Mutating an antibody Fv against small, acid-soluble spore protein H

The target is small, acid-soluble spore protein H from Bacillaceae, or possibly one domain of it: MRQEVIIIDIQRAQEIMNATNKINVHYRGIPVYLQEVHTNTKTATILPLDELNNEQVVDLDGLFETGP

Its binding site lies mostly on strands, bordered by helical and loop residues, and mixes hydrophobic, polar and charged side chains.

The starting binder is an antibody Fv: VH: EVQLVESGPALVKPTQTLTLTCSFSGFSLNTDDVGVSWIRQPPGKALEWLALIAQIMDKDYITYSSSLKTRLTISKDTSKSQVVLTMTNMDPVDTATYYCARFEKGGGRRSDFFDLWGRGTLVTVSS VL: QPVLTQPPSASGTPGQRVTISCSGSSSNIGLYQVSWYQQVPGTAPKLLIYGDDERASGVPDRFSGSKSATSASLAISGLQSEDEADYYCAATDSSRSFDRVFGGGTKLTVL

Co-folded model of the target and the binder:
């Protein structure tokens, strides 16, 4: 079964961080919490949902939102 | 009204384990992006961050100062509105005022800041 | 040897404008927002600025924060005697396992 994936740009990433509902974000197929977006470097700080103490700075291009 | 109060021993001998309790009111640790952090300050010296505990996606988010992490454990008891820090193998260089503070992640900017602080408790490590 | 470098002291006379710098790197101030704390001697720190430039509730508008590249600055205009305190910047540092780090502090003297 295929889920629809939506590319996350800088503006959408900021919306996700401000949202009151939980929006599903993936980094290269791994579910993550989007902690911060770094607009100047086009990167983000993410936390894998199964390993919250494994913070990473990743390229924004690797982030995808999964649809409802 | 939000308040945080530190409690624990004023005097600890070298090698002993320090246990500090942060009793707080006016907020809950069951809210995402809110937490409690411990920061210490040796007499006459700079602030040093130790640890924090918060909730992210209904899970505990716990992180420690990388230089001290093998000595630190932070936990919460939400039913008592308390956060507990333990620090093992105390040494005279660990003499400091220990603060607990409310940790918040800012909204759209996602800034980390410590918006409310307890009054601190002085812990002296001496024989 | 704090990760964030502040001048150890600063001074001014009442009514003047004083700035306190906080120098970091691309792994801290270059990525993460800065907060500033005031500590009157013998008391707990108090949040002044978060999000690089946002004043905390109850902080007078003569306190302002700014950031450029890997450096941050706290400015105090209309300096008053009660501003005599220690000032600390803080940020996250990705190169230190995402530690929260404070600057070494700046003792501000009002002459």
């Amino acid at each position: 079964m295929r889920q629809e994936v939506i590319i996350i740009d800088i503006q959408r990433a900021q919306e996700i961080m401000n949202a009151t509902n939980k929006i599903n974000v993936h980094y290269r197929g791994i579910p993550v919490y989007l902690q911060e977006v770094h607009t100047n470097t086009k990167t983000a700080t993410i936390l894998p949902l199964d390993e919250l103490n494994n913070e990473q700075v990743v390229d924004l291009d690797g982030l995808f939102e999964t649809g409802p | 009204e939000v308040q945080l109060v530190e409690s624990g021993p004023a005097l600890v001998k070298p090698t002993q384990t320090l246990t500090l309790t942060c009793s707080f009111s006016g907020f809950s640790l069951n809210t995402d992006d809110v937490g409690v952090s411990w920061i210490r300050q040796p007499p006459g010296k700079a602030l040093e961050w130790l640890a924090l505990i918060a909730q992210i996606m209904d899970k505990d988010y716990i992180t420690y100062s990388s230089s001290l992490k093998t000595r630190l454990t932070i936990s919460k008891d939400t039913s008592k509105s308390q956060v507990v820090l333990t620090m093992t193998n105390m040494d005279p260089v660990d003499t400091a005022t220990y603060y607990c503070a409310r940790f918040e992640k800012g909204g759209g900017r996602r800034s980390d800041f410590f918006d409310l602080w307890g009054r601190g408790t002085l812990v002296t490590v001496s024989s | 040897q704090p990760v964030l470098t502040q001048p150890p002291s600063a001074s001014g006379t009442p009514g003047q404008r004083v700035t306190i710098s906080c120098s970091g790197s691309s792994s801290n101030i270059g990525l993460y927002q800065v907060s500033w704390y005031q500590q009157v001697p013998g008391t707990a720190p108090k949040l002044l600025i978060y999000g690089d430039d946002e004043r905390a509730s109850g902080v007078p508008d003569r306190f302002s924060g700014s950031k450029s590249a890997t450096s941050a600055s706290l400015a105090i205009s209309g300096l008053q005697s009660e501003d005599e305190a220690d000032y600390y910047c803080a940020a996250t540092d990705s190169s230190r396992s995402f530690d929260r780090v404070f600057g070494g502090g700046t003792k501000l003297t009002v002459l």

Binder residues are marked HC (heavy chain) or LC (light chain), and unmarked residues are the target's. Numbering is sequential along each chain. All structures and outcomes here come from computation, not measurement. The starting design is the first running best.

Problem: HC Met57→Val + LC Ser94→Val replaces a methionine resting against Lys22 and Tyr33 and a serine grazing Val57. True or false: this variant and the running best are predicted to bind about equally?

Solution: False; predicted binding is far worse, and the variant is discarded. No reliable complex emerges. Valine may lack methionine's reach or fit poorly in the serine's place, but the two effects cannot be separated.

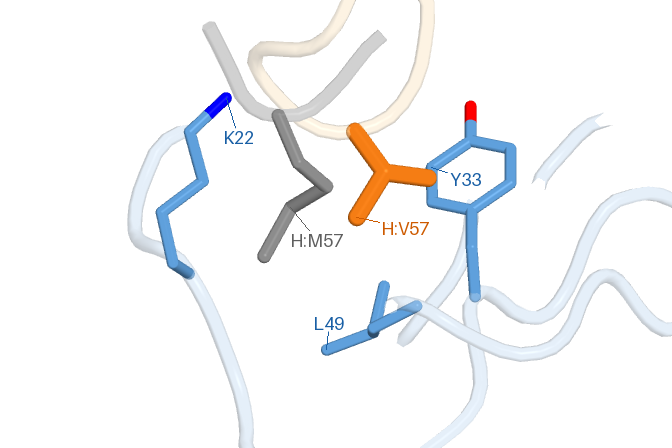
HC Met57→Val is overlaid on the earlier pose, with the old side chain gray, the new one orange, and target Lys22, Tyr33 and Leu49 blue. These views use one predicted model apiece and draw its polar contacts as dashes; the text follows the consensus of the predictions, so the two can differ.

Problem: HC Gly108 hydrogen-bonds to Asn18 through its backbone. Does HC Gly108→Ala weaken the predicted hold on the target?

Solution: No, the predicted hold is about the same, and the running best stays. Alanine only brushes Asn18, while HC Tyr61 gains packing against Glu55 and LC Gln33 bonds to Glu36, perhaps in compensation.

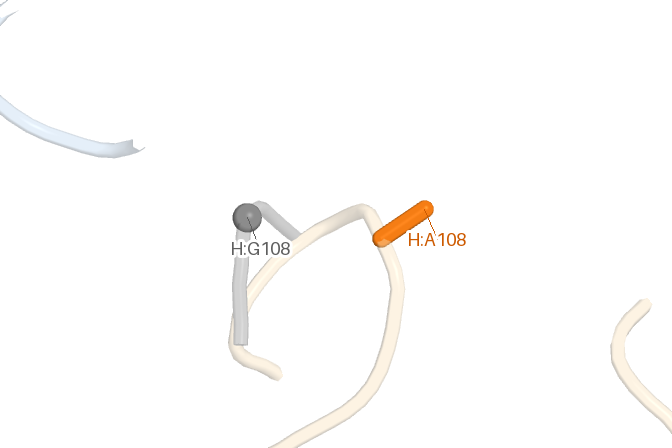
HC Gly108→Ala is shown with the old binder overlaid on the new pose.

Problem: HC Lys105→Asn + HC Gly108→Ser changes a lysine lying against Gln35 and the glycine bonded to Asn18. Describe the change in predicted affinity.

Solution: Predicted affinity falls, so neither mutation is kept. Both new residues only skim those partners. Since alanine gives up the Asn18 bond without evident cost, losing the long lysine is a plausible but unproven cause.

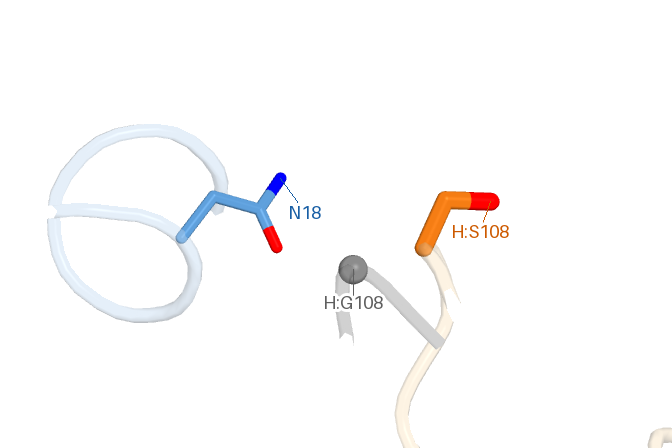
HC Gly108→Ser is shown with target Asn18.

Problem: HC Ala54→Ser + HC Arg109→Asn replaces an alanine with no lasting target contact and an arginine grazing Glu36. True or false: predicted binding stays about equal?

Solution: False; the variant is predicted to bind better and becomes the running best. HC Ser54 makes no steady contact, and HC Asn109 lightly touches Met17, Glu36, Val37 and Thr39. Elsewhere, HC Ser111 gains a hydrogen bond to Glu36 and LC Leu31 settles against Thr41, suggesting that the pair helps seat the loops.

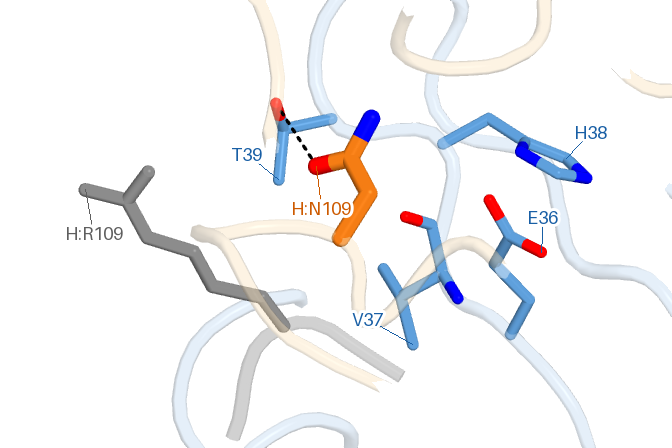
HC Arg109→Asn is shown with target Glu36, Val37, His38 and Thr39.

Problem: HC Arg110 leans on Met17. LC Leu31 contacts His38, Thr41 and Val57, and its backbone bonds to His38. Does HC Arg110→Tyr + LC Leu31→Trp loosen the predicted hold?

Solution: Yes, the predicted hold is greatly reduced, and the variant is dropped. Its placement is uncertain. Either bulky ring might crowd a spot that accommodates a more flexible side chain.

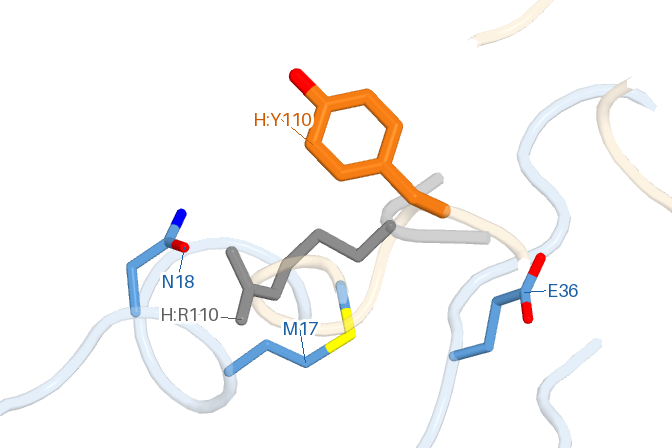
HC Arg110→Tyr is overlaid on the earlier pose beside target Met17, Asn18 and Glu36.

Problem: LC Ser94 only grazes Val57. Describe the change in predicted affinity from LC Ser94→Ala.

Solution: Predicted affinity falls sharply, so serine stays. There is no dependable bound structure, and so faint a contact does not explain the loss. The hydroxyl may support the shape of CDR-L3.

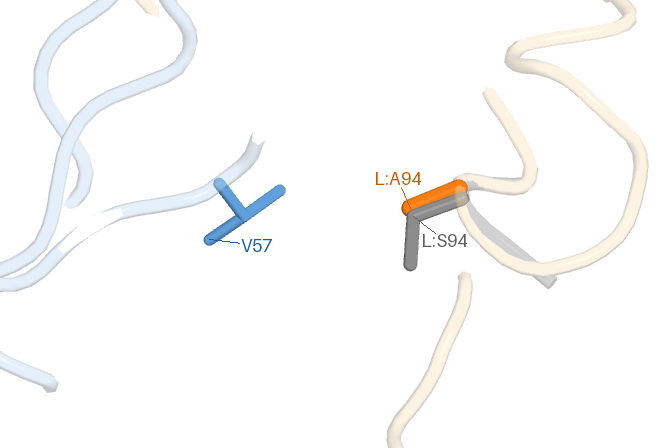
LC Ser94→Ala is overlaid on the earlier pose beside target Val57.

Problem: In HC Glu104→Leu + HC Arg110→His + LC Ser97→Pro, only the old arginine has a steady partner, Met17. True or false: the variant and the running best are predicted to bind about equally?

Solution: False; predicted binding improves, and all three mutations carry forward. HC His110 just brushes Glu36, and the other two make no lasting contact. HC Lys105, however, now lies against Gln35 and bonds to its backbone. The benefit may come through loop shape, with no single mutation identifiable as the cause.

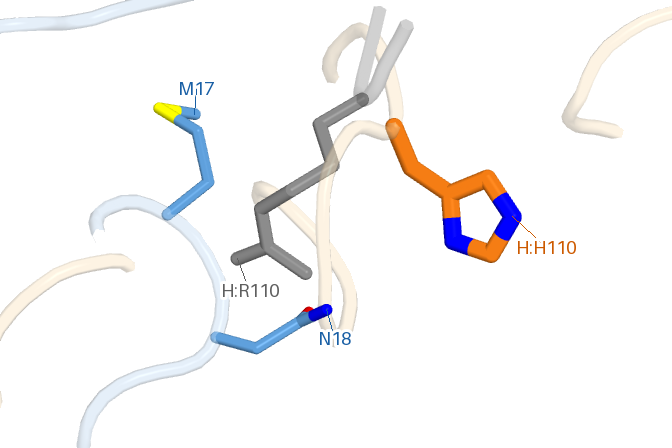
HC Arg110→His is shown with target Met17 and Asn18.

Problem: HC Ile56 sits against Tyr33 and Leu52, HC Gly107 skims Asn18, and the HC Gly108 backbone bonds to Asn18. Does HC Ile56→Val + HC Gly107→Pro + HC Gly108→Thr reduce the predicted hold?

Solution: Yes, the predicted hold weakens, and the running best stands. Valine contacts Tyr33, Leu47 and Leu52, and proline still skims Asn18. Threonine loses the bond, merely grazing Gln14, Met17 and Asn18. Replacing adjacent glycines may restrict CDR-H3 too much.

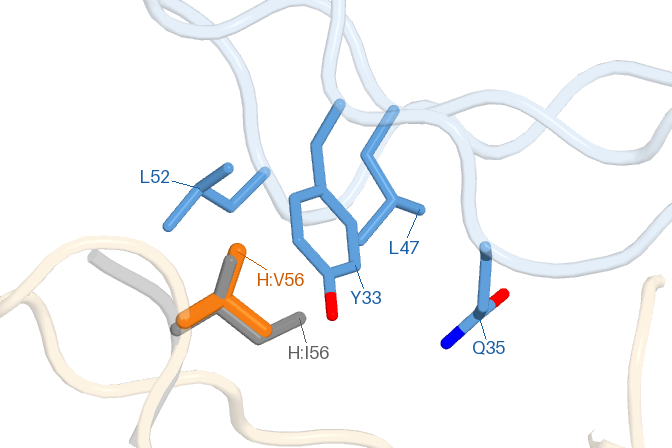
HC Ile56→Val is shown with target Tyr33, Gln35, Leu47 and Leu52.

Problem: HC Lys105→Thr + LC Leu31→Asn replaces the lysine bonded to Gln35 and the leucine covering His38 and Thr41. What happens to predicted affinity?

Solution: Predicted affinity falls steeply, and both mutations are discarded. No trustworthy arrangement is found. Threonine is probably too short to reach the Gln35 backbone, and polar asparagine may substitute poorly for leucine's hydrophobic surface.

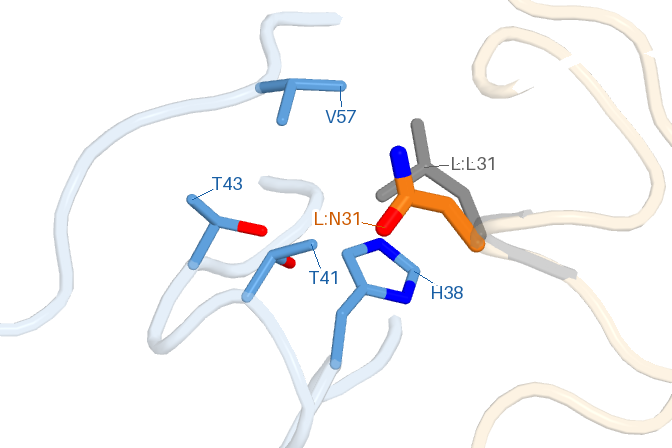
LC Leu31→Asn is overlaid on the earlier pose beside target His38, Thr41, Thr43 and Val57.

Problem: LC Gln33 lightly touches Glu36. True or false: LC Gln33→Glu leaves predicted binding about equal?

Solution: False; the variant is predicted to bind better and becomes the running best. Glutamate touches Glu36 just as lightly. The contacts do not explain the gain, particularly as neighboring acids usually repel.

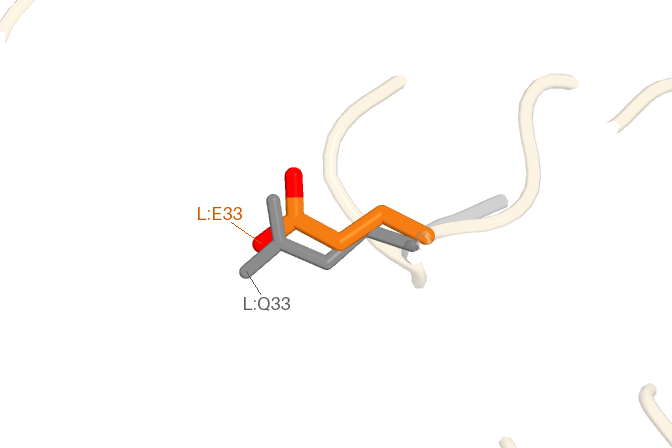
LC Gln33→Glu is shown with no target residue near enough to draw.

Problem: HC Tyr61 lies against Leu47 and Glu55 and hydrogen-bonds to the latter. Does HC Tyr61→Leu weaken the modelled hold?

Solution: Yes, the modelled hold is reduced, so tyrosine stays. Leucine contacts Leu47 and Leu52 but has no hydroxyl to offer Glu55, and HC Lys59 loses its bond to the Leu49 backbone. Hydrophobic contact alone seems insufficient here.

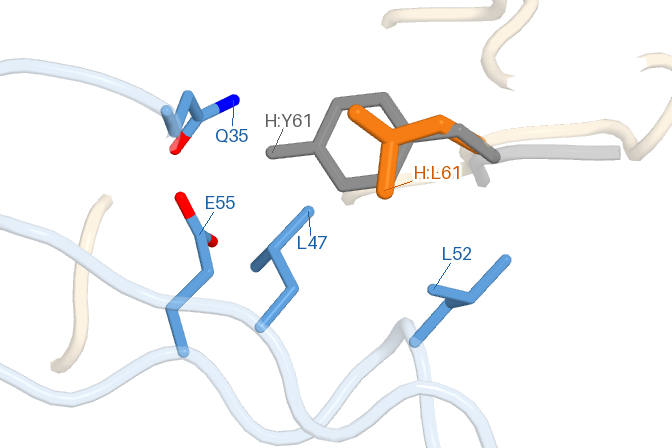
HC Tyr61→Leu is shown with target Gln35, Leu47, Leu52 and Glu55.

Problem: HC Tyr61 bonds to Glu55, HC His110 brushes Glu36, and LC Tyr32 rests on Glu36 and His38 while bonding to Thr45. Describe predicted affinity after HC Tyr61→Phe + HC His110→Asp + LC Tyr32→Arg.

Solution: Predicted affinity drops greatly, and the variant is set aside. Its contacts cannot be reliably assigned. Both bonding hydroxyls disappear and aspartate may repel Glu36, any of which could contribute.

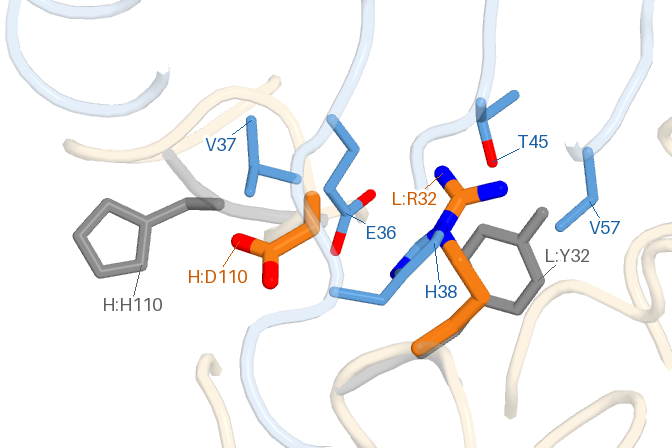
LC Tyr32→Arg + HC His110→Asp is overlaid on the earlier pose beside target Glu36, His38 and Thr45.

Problem: HC Ile56 presses against Tyr33. True or false: the HC Ile56→Glu variant is predicted to bind about as well as the running best?

Solution: False; predicted binding is far worse, so isoleucine stays. No convincing complex forms. The likely reason is the cost of burying a charge against this aromatic, leucine-flanked patch.

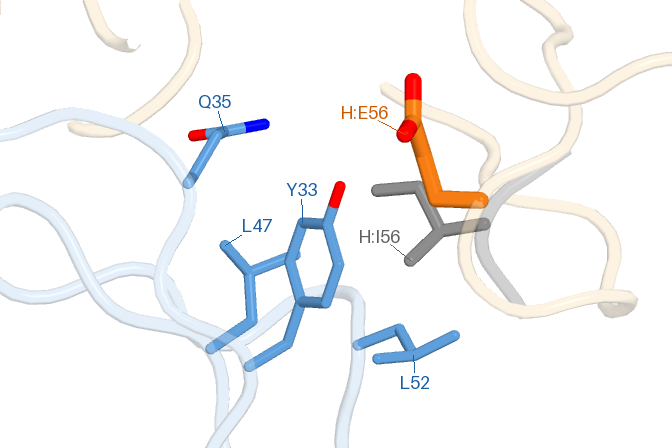
HC Ile56→Glu is overlaid on the earlier pose beside target Tyr33, Gln35, Leu47 and Leu52.

Problem: HC Gly108 now grazes Met17 and Asn18, LC Leu31 contacts His38, Thr41 and Val57, and LC Tyr32 engages Glu36, His38 and Thr45. Does HC Gly108→Asn + LC Leu31→Ile + LC Tyr32→Ser reduce the predicted hold?

Solution: Yes, the predicted hold is much weaker, and nothing is kept. HC Asn108 skims Gln14, Met17 and Asn18, while isoleucine retains His38 and Thr41. Serine scarcely reaches Glu36 and His38 and loses the Thr45 bond. Elsewhere, HC Asp33 gains a bond to Tyr33, HC Lys59 loses its Leu49 bond, and HC Asn109 trades Met17 packing for a Gln14 bond. The missing ring is a likely contributor, though it is not tested alone.

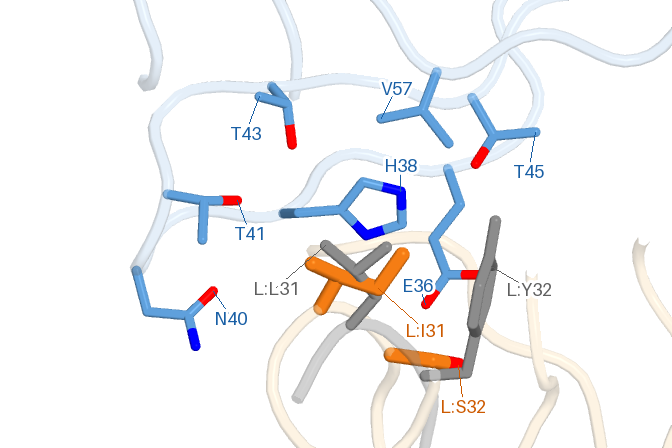
LC Leu31→Ile + LC Tyr32→Ser is shown with target Glu36, His38, Thr41, Thr45 and Val57.

Problem: HC Lys105 holds Gln35, HC Asn109 lies against Met17 and Val37 and bonds to the Val37 backbone, and LC Glu33 grazes Glu36. How does HC Lys105→Arg + HC Asn109→His + LC Glu33→Tyr change predicted affinity?

Solution: Predicted affinity falls a long way, leaving the running best unchanged. Arginine preserves the Gln35 contacts, tyrosine rests on Glu36, and HC Ile56 gains Leu52. Histidine, however, has no steady partner, and HC Ser111 loses its Glu36 bond. The added packing apparently cannot offset the CDR-H3 losses, and removing the glutamate may also hurt.

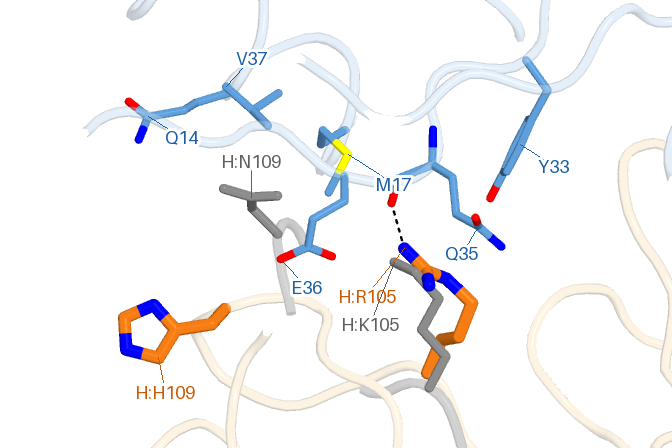
HC Lys105→Arg + HC Asn109→His is shown with target Met17, Gln35, Glu36 and Val37.

The overall best carries HC Ala54→Ser + HC Glu104→Leu + HC Arg109→Asn + HC Arg110→His + LC Gln33→Glu + LC Ser97→Pro. It has a confidently modelled interface and is predicted to bind far better than the start: VH: EVQLVESGPALVKPTQTLTLTCSFSGFSLNTDDVGVSWIRQPPGKALEWLALISQIMDKDYITYSSSLKTRLTISKDTSKSQVVLTMTNMDPVDTATYYCARFLKGGGNHSDFFDLWGRGTLVTVSS VL: QPVLTQPPSASGTPGQRVTISCSGSSSNIGLYEVSWYQQVPGTAPKLLIYGDDERASGVPDRFSGSKSATSASLAISGLQSEDEADYYCAATDSSRPFDRVFGGGTKLTVL

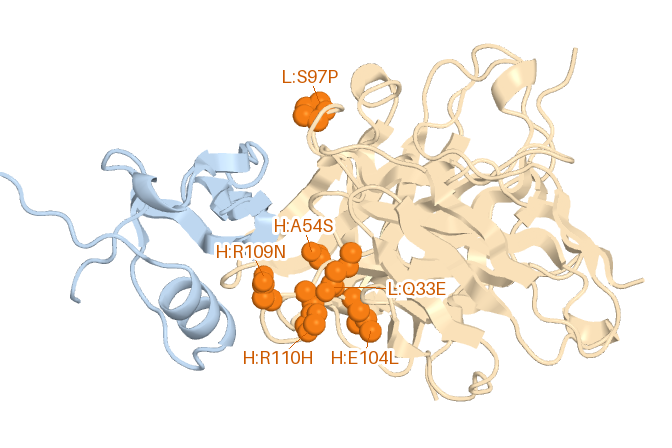
The whole final complex shows the target in pale blue, the binder in pale orange, and side chains differing from the start as orange spheres.

In CDR-H2, the predictions favor hydrophobic HC Ile56 and HC Met57 against Tyr33, HC Lys59 reaching the Leu49 backbone, and HC Tyr61 offering a ring to Leu47 and a hydroxyl to Glu55. In CDR-H3, they favor polar partners along the target's strand: long HC Lys105 for Gln35, small HC Ser111 for Glu36, and the HC Asn109 amide for Val37. On the light chain, they favor aliphatic LC Leu31 and aromatic LC Tyr32 around His38, with a hydroxyl for Thr45, and the LC Phe98 ring across Glu55, Gln56 and Val57.

The predictions disfavor an acid at HC 56, leucine at HC 61 and alanine at LC 94. Combined mutations also suggest caution about shortening HC Lys105, removing the LC Tyr32 ring or replacing both HC Gly107 and HC Gly108. Even positions with little target contact matter to predicted binding, as the preferences for LC Ser94 and LC Glu33 show.